The target was a PqqD family protein from Nitrobacteraceae: MKSCVVFRPNPPKLFMLNLNAWLIFELCDGSSPDHVAQRYRKSVADQMSEREADRHLTIGIKNLHDQGLIELKVTD

The starting binder was an antibody Fv, with each chain numbered sequentially: VH: QVQLVQSGAEVKKPGASVKVSCKAFGYTSTLYFIHWVRQAPGQGLEWVGWIYIKNGQTRYAQKFQGRVTMTRDTSISTAYMELSRLRSDDTAVYYCARSEVFFPGVLDSWGQGTMVTVSS VL: DIQMTQSPSSVSASVGDRVTIACQASQYIDSNLNWYQQRPGKAPQLLIYKAYILESGVPSRFSGSGSGTDFTLTINSLQPEDFATYYCQQGYSLRLTFGGGTKLEIK

A model of the two together, with the target as the first chain:
Amino acid sequence: MKSCVVFRPNPPKLFMLNLNAWLIFELCDGSSPDHVAQRYRKSVADQMSEREADRHLTIGIKNLHDQGLIELKVTD
Amino acid sequence: QVQLVQSGAEVKKPGASVKVSCKAFGYTSTLYFIHWVRQAPGQGLEWVGWIYIKNGQTRYAQKFQGRVTMTRDTSISTAYMELSRLRSDDTAVYYCARSEVFFPGVLDSWGQGTMVTVSS
Amino acid sequence: DIQMTQSPSSVSASVGDRVTIACQASQYIDSNLNWYQQRPGKAPQLLIYKAYILESGVPSRFSGSGSGTDFTLTINSLQPEDFATYYCQQGYSLRLTFGGGTKLEIK
């Protein structure tokens, strides 16, 4: 499967996630940013360098956040 | 390409305050921190604090607690650092630098620096 | 706060030399150690993050290693543009601290 459909209930909207966005969405399970980044780098290691992986992750996180699909909190 | 542009040099007397600005270009979201780092003439780098642009949350180095205030205006993509009760040993170049929310301790882009001179 | 100790404070070397700069944290910081290069009169620039990952555009002659408390920056085959001051910085705590710097000078 090359994409995933995600439903956001408030406000109601359907989203189509490509494979990369879907992977990043699944990795955002409440783990720390370092842990998420480590797992993403490993998952895409055969496709890109670690620097490129971190750049792609940052873009994907911003896109998912802007669509209301994930939340990001800065803890003390 | 991400770019940070700072306000110009300032000359102040002891006891005064200074407010330095840092305008961000090339950013498409507010999910980043602006850190302030100073460097006295011939000296190393000293972290002053950060502000999280999304919500305005701040953290300051203990040395500056009570004298520094960091703010931002998201409508013009600009962060500010205000340092009060200036003394001669506050003379330094003040840099702003950015970190992404997912890599908050990594200063991946730096402003050109603002020289602040405190003299009687 | 986490103290960062950098050594040496200065080093003289020739073009083509291999140079190693050390950085030690006062407590465990995992791999949350970054390196910056500052040329005279310029702002610092990120060189390496997470101990070993090169920032975009950084030449492959730069490398970083270490974890825990002991870290190194290595420059293979020094070039004229590498004569600068190098700083390590921990990002383990959100109260960032820098090492004292290492000035790399031409011999």
């Amino acid at each position: 499967m090359k994409s995933c459909v995600v439903f956001r209930p408030n406000p109601p909207k359907l989203f189509m996630l490509n494979l990369n966005a879907w992977l990043i969405f699944e990795l955002c399970d409440g783990s720390s940013p370092d842990h998420v980044a480590q797992r993403y780098r490993k998952s895409v290691a055969d496709q890109m360098s670690e620097r490129e992986a971190d750049r792609h992750l940052t873009i994907g996180i911003k896109n998912l956040h802007d669509q209301g699909l994930i939340e990001l909190k800065v803890t003390d | 390409q991400v770019q940070l542009v700072q306000s110009g040099a300032e000359v102040k007397k002891p006891g005064a305050s200074v407010k330095v600005s840092c305008k961000a270009f090339g950013y498409t979201s507010t999910l980043y921190f602006i850190h302030w780092v100073r460097q006295a003439p011939g000296q190393g780098l000293e972290w002053v604090g950060w502000i999280y642009i999304k919500n305005g949350q701040t953290r300051y180095a203990q040395k500056f607690q009570g004298r520094v205030t960091m703010t931002r205006d998201t409508s013009i993509s600009t962060a500010y650092m205000e340092l009060s009760r200036l003394r001669s040993d506050d003379t330094a170049v003040y840099y702003c630098a950015r970190s992404e929310v997912f890599f908050p301790g990594v200063l991946d882009s730096w402003g050109q620096g603002t020289m602040v001179t405190v003299s009687s | 706060d986490i103290q960062m100790t950098q050594s040496p404070s200065s080093v003289s070397a020739s073009v083509g030399d291999r140079v190693t700069i050390a950085c030690q944290a006062s407590q465990y910081i995992d791999s949350n150690l970054n390196w910056y290069q500052q040329r005279p009169g310029k702002a610092p620039q990120l060189l390496i993050y997470k101990a070993y990952i090169l920032e975009s555009g950084v030449p492959s002659r730069f490398s970083g290693s270490g974890s825990g408390t002991d870290f190194t920056l290595t420059i293979n085959s020094l070039q004229p543009e590498d004569f600068a001051t190098y700083y390590c910085q921990q990002g383990y705590s959100l109260r960032l601290t820098f090492g004292g710097g290492t000035k790399l000078e031409i011999k």

Every structure and binding outcome described here was computed rather than measured.

Consider first heavy Phe103Trp, in CDR-H3, where the phenylalanine rested against the target's Ala37 and Asp54. Relative to the starting design, the first incumbent, predicted affinity was lowered. Tryptophan kept both neighbors and also reached target Pro33, so the contacts alone did not explain the loss. The larger ring may have fitted less comfortably.

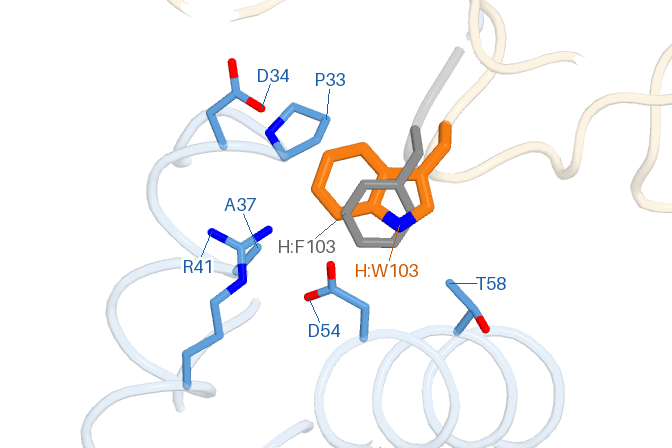
Heavy Phe103Trp, with the old side chain in gray, the new one in orange, and target residues including Pro33, Ala37 and Asp54 in blue. The close-ups each come from a single predicted structure, whose polar contacts are dashed; a bond that most other predictions lack is treated as absent in the text.

The next variant was light Ser56Gln, at a CDR-L2 serine that only grazed target Arg51. Its predicted binding was on par with the incumbent's. Glutamine also just brushed Arg51, suggesting a position too peripheral to matter much. Heavy Lys54 picked up a contact with target His65, but the substitution was not kept.

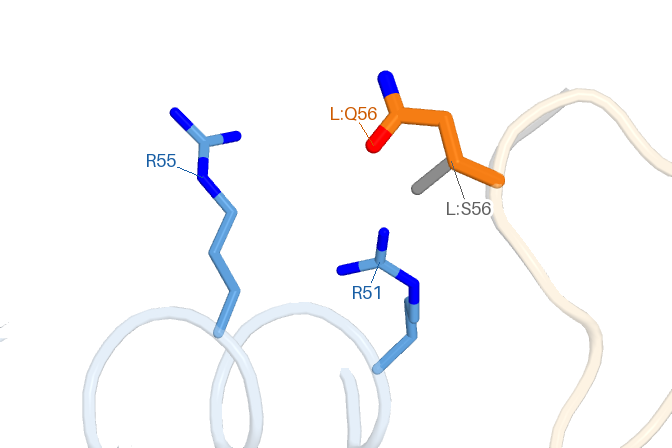
Light Ser56Gln beside target Arg51 and Arg55.

Light Tyr49His changed a framework tyrosine that lay against target Arg51 and Asp54 and hydrogen-bonded to the latter. In a word, the prediction was worse, and by a wide margin. The complex could no longer be modelled with confidence. Histidine is shorter and lacks the hydroxyl, so it probably could not reproduce the bond to Asp54.

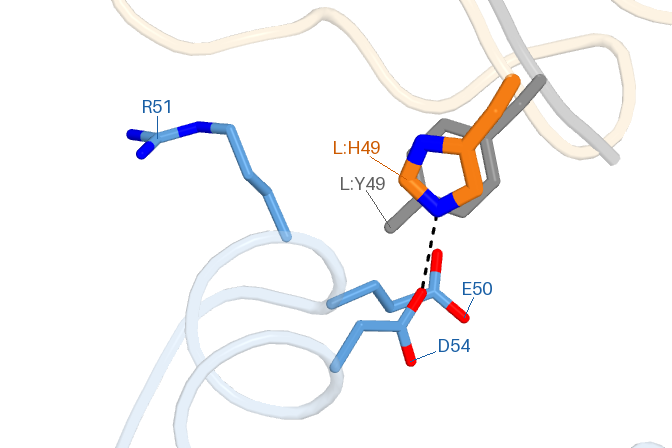
Light Tyr49His with target Glu50, Arg51 and Asp54.

Heavy Phe102Tyr added a hydroxyl to a CDR-H3 ring nestled among the target's Pro33, Val36, Leu57 and Ile61. This variant was predicted to underperform the incumbent badly, and no reliable binding arrangement emerged. Those neighbors are all nonpolar, and burying a hydroxyl among them without a hydrogen-bonding partner was likely costly.

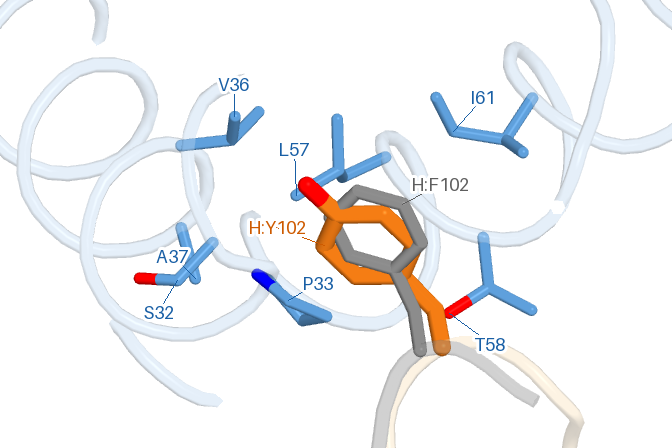
Heavy Phe102Tyr among target Pro33, Val36, Leu57 and Ile61.

Introducing heavy Phe102Ile into the same hydrophobic patch left predicted affinity essentially unchanged. Isoleucine touched target Leu57, Thr58 and Ile61, while heavy Gln57 gained a contact with target Val74. The patch seemed to need a nonpolar side chain more than an aromatic one. With no advantage from the swap, phenylalanine stayed.

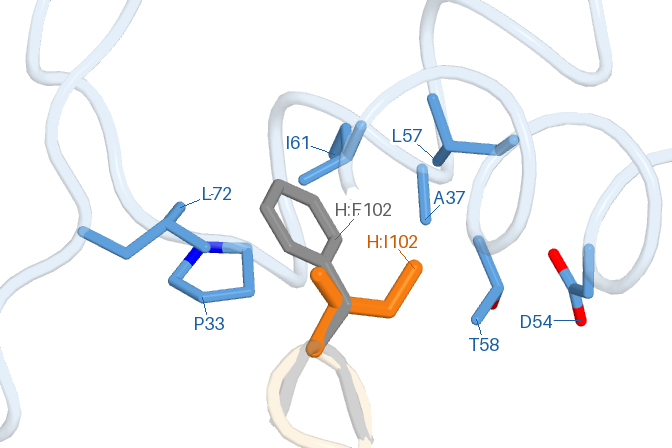
Heavy Phe102Ile with target Pro33, Leu57, Thr58 and Ile61.

Now take light Tyr52Asn, in CDR-L2, where the tyrosine leaned on target Glu50 and hydrogen-bonded to it. Computed affinity was neither raised nor lowered, and the incumbent stood. Asparagine made no lasting target contact, though heavy Gln57 again met target Val74. The tyrosine's interaction had apparently been worth little, as is common for hydrogen bonds that compete with water.

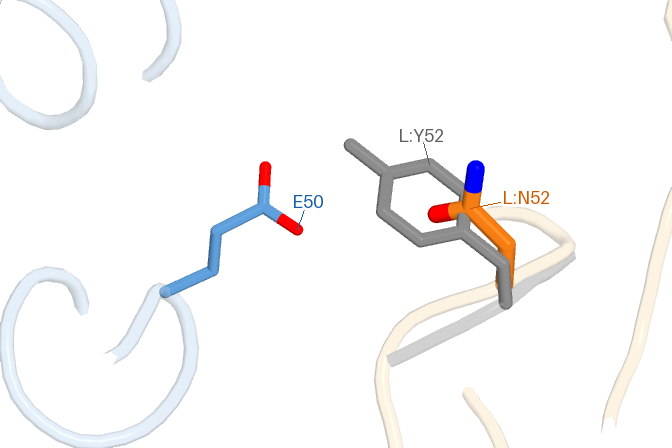
Light Tyr52Asn next to target Glu50.

Heavy Phe103Tyr put a hydroxyl on the ring beside target Ala37 and Asp54. Its modelled binding was far weaker than the incumbent's. There was no trustworthy structure to explain why, but the hydroxyl may have crowded the target or lost its surrounding water without finding a partner.

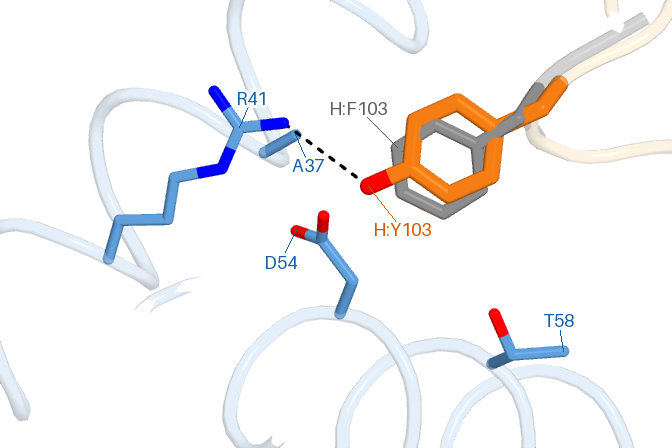
Heavy Phe103Tyr near target Ala37, Arg41, Asp54 and Thr58.

Heavy Leu31Ser shortened a CDR-H1 leucine that touched target Lys62, His65 and Leu72. The computed verdict, in short, was much worse. The antibody could not be placed confidently on the target. A small, polar serine presumably could not replace the nonpolar surface that leucine had offered these residues.

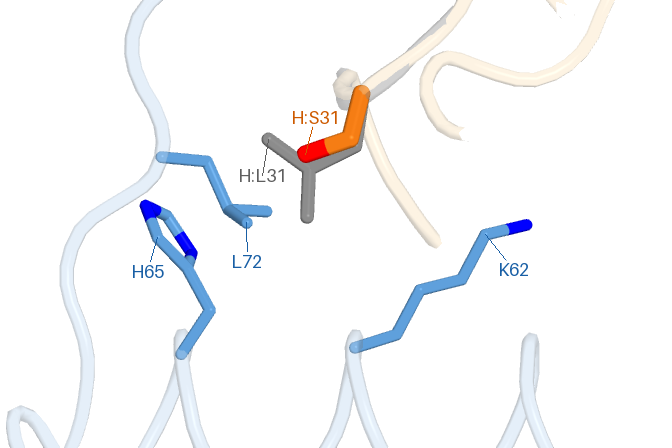
Heavy Leu31Ser, laid onto the earlier design's pose, with target Lys62, His65 and Leu72.

Heavy Pro104Arg replaced a CDR-H3 proline that had no consistent contact with the target. The binder carrying it outperformed the incumbent in predicted binding and took its place. Arginine hydrogen-bonded to the backbone of target Thr75, while heavy Gln57 met target Val74 and light Leu94 met target Asp76. A long hydrogen-bond donor plausibly helped secure the target's C-terminal stretch, although removing proline may also have let CDR-H3 adjust.

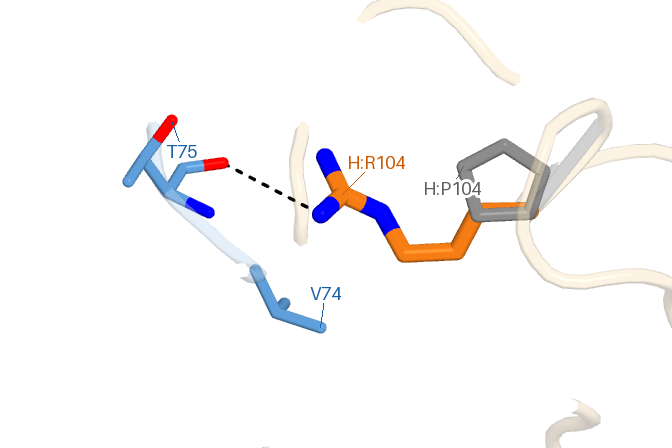
Heavy Pro104Arg alongside target Val74 and Thr75.

On this new background, light Ile53Tyr enlarged a CDR-L2 residue that sat against target Glu50 and Arg51. Introducing it sharply decreased predicted affinity and left no dependable model of the complex. The rigid ring was probably too bulky for the space that isoleucine had occupied against the target helix.

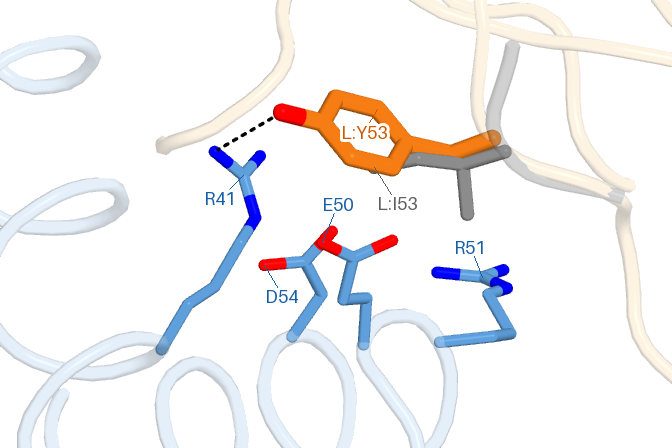
Light Ile53Tyr with target Arg41, Glu50, Arg51 and Asp54.

Consider heavy Arg104Ile, which removed the arginine bonded to the backbone of target Thr75. Relative to the incumbent, expected affinity fell. Isoleucine found no stable partner, and a new contact between heavy Phe102 and target Leu72 did not compensate. This suggested that arginine's reach and hydrogen bond had mattered, beyond the simple removal of proline.

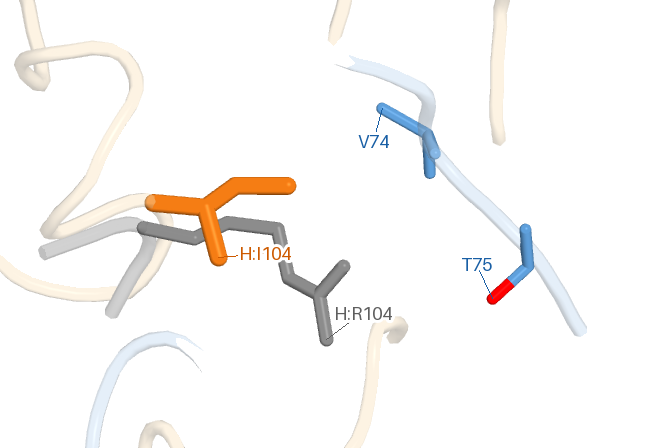
Heavy Arg104Ile beside target Val74 and Thr75.

Light Ile53Leu was a subtler change to the isoleucine touching target Glu50 and Arg51. Its predicted binding was weaker than the incumbent's. Leucine stayed in touch with Glu50 but lost Arg51. Since the two side chains are isomers, the site appeared to be sensitive to shape as well as size.

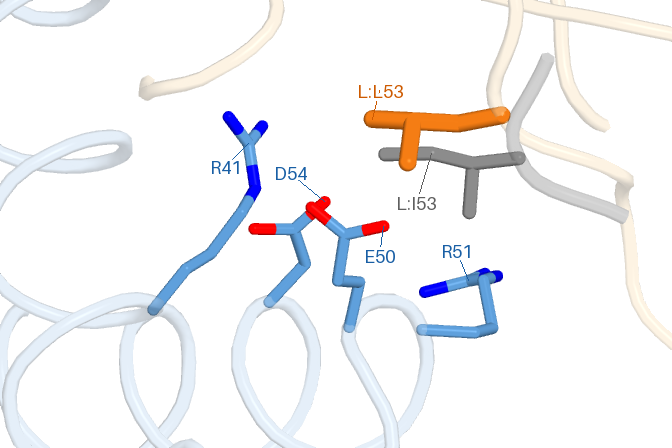
Light Ile53Leu near target Arg41, Glu50, Arg51 and Asp54.

Heavy Phe103Gln exchanged the ring against target Ala37 and Asp54 for a flexible amide. One word summed up the prediction: worse. Glutamine only skimmed target Arg41 and Asp54, and the contact with Ala37 was gone. Despite the charged residues nearby, this spot seemed to reward a well-fitted nonpolar surface.

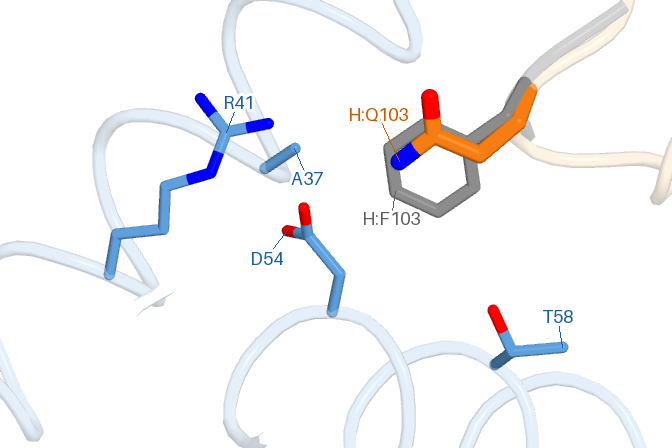
Heavy Phe103Gln with target Ala37, Arg41, Asp54 and Thr58.

Light Tyr49Arg placed a positive charge where tyrosine had touched target Arg51 and hydrogen-bonded to Asp54. This variant underperformed the incumbent in computed binding. The new arginine lost Asp54 and lay against Arg51, bringing like charges together. Repulsion and the missing hydrogen bond probably both contributed.

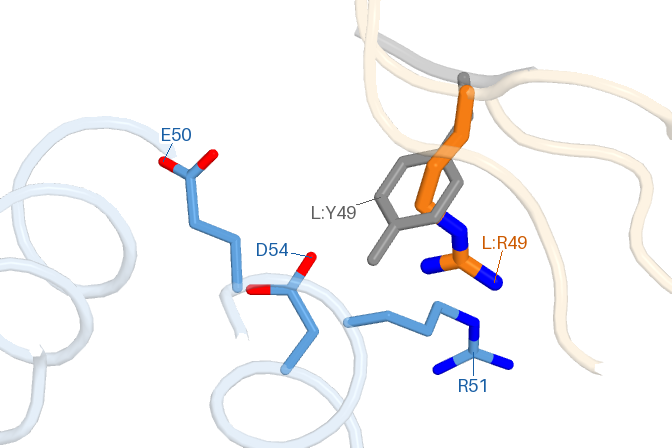
Light Tyr49Arg beside target Glu50, Arg51 and Asp54.

Introducing light Tyr52Arg, at the tyrosine hydrogen-bonded to target Glu50, increased predicted affinity. Arginine formed a salt bridge with Glu50, and elsewhere heavy Tyr27 gained a hydrogen bond to target Lys62. Given that tyrosine and asparagine had performed alike here, the complementary charge was the likely benefit. The substitution joined heavy Pro104Arg in the incumbent.

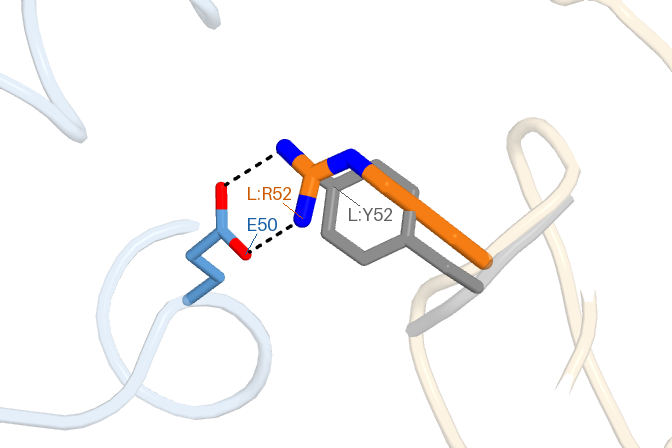
Light Tyr52Arg with target Glu50.

Next, take heavy Tyr27Glu, in CDR-H1, where the tyrosine lay along target Lys62 and made that hydrogen bond. Modelled affinity stayed about level, so the incumbent remained. Glutamate formed a salt bridge with Lys62, while heavy Trp50 lost its contact with target Val74. The charge pair may merely have repaid the interactions given up.

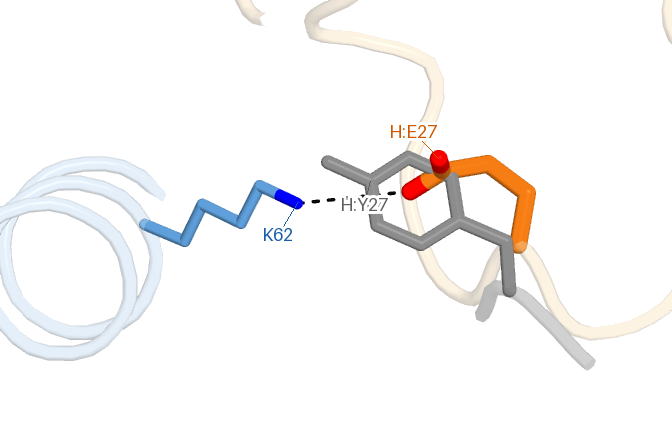
Heavy Tyr27Glu next to target Lys62.

Heavy Phe103Asp put a short acid in place of the ring that touched target Ala37 and Asp54. Binding was predicted to be weaker than the incumbent's. Aspartate had no persistent hold on the target, and heavy Ser29 and Trp50 lost their respective contacts with target Lys62 and Val74. Losing the ring's close fit was the probable cause, perhaps compounded by repulsion from Asp54.

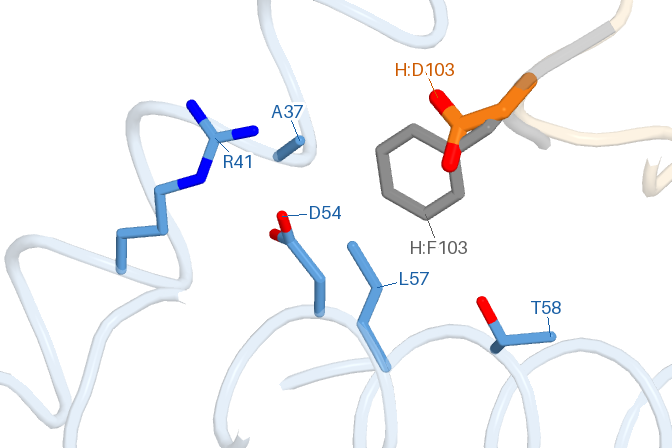
Heavy Phe103Asp near target Ala37, Arg41, Asp54 and Leu57.

Light Leu94Tyr changed a CDR-L3 leucine that rested on target Asp76. In a word, the prediction was better, and this variant became the incumbent. Tyrosine touched the same aspartate, while heavy Glu100 lost its salt bridge with target Lys62. The contacts did not explain the gain, though a broader ring may have covered the end of the target more fully.

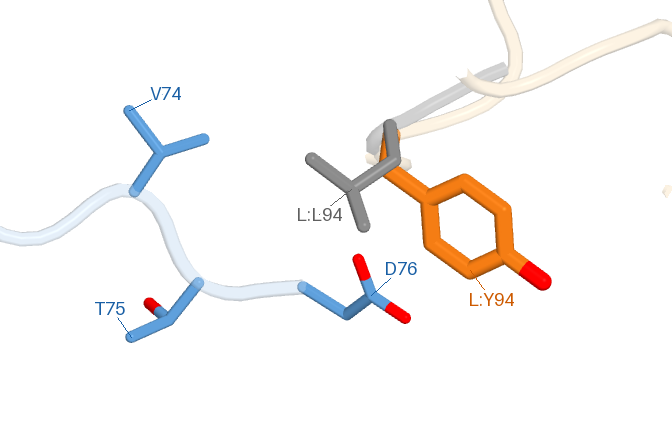
Light Leu94Tyr alongside target Val74, Thr75 and Asp76.

The best design overall carried heavy Pro104Arg, light Tyr52Arg and light Leu94Tyr, and was predicted to bind far better than the starting antibody: VH: QVQLVQSGAEVKKPGASVKVSCKAFGYTSTLYFIHWVRQAPGQGLEWVGWIYIKNGQTRYAQKFQGRVTMTRDTSISTAYMELSRLRSDDTAVYYCARSEVFFRGVLDSWGQGTMVTVSS VL: DIQMTQSPSSVSASVGDRVTIACQASQYIDSNLNWYQQRPGKAPQLLIYKARILESGVPSRFSGSGSGTDFTLTINSLQPEDFATYYCQQGYSYRLTFGGGTKLEIK

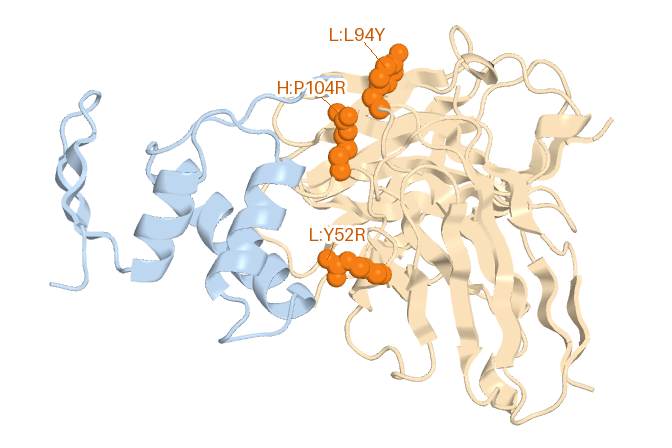
The whole final complex, with the target in pale blue, the binder in pale orange and the side chains that differ from the start as orange spheres.

Against this target, the predictions favored closely fitted nonpolar side chains on the helices. Heavy position 102 needed a hydrophobic residue, either phenylalanine or isoleucine, for the patch around target Leu57 and Ile61. Heavy position 103 preferred phenylalanine to every replacement tried. Heavy Leu31 and light Ile53 also appeared to carry the interface, as did the framework residue light Tyr49 with its hydrogen bond to target Asp54.

Around that core, the predictions favored arginine at heavy 104 to reach the backbone of target Thr75, a positive charge at light 52 opposite target Glu50, and tyrosine at light 94 against target Asp76. An added salt bridge was no guarantee of improvement, as heavy position 27 showed. The changes to avoid were extra hydroxyls at heavy 102 and 103, a larger or polar residue at heavy 103, a small polar one at heavy 31, added bulk or different branching at light 53, and any loss of the light 49 tyrosine's hydrogen bond, whether to histidine or to an arginine beside target Arg51.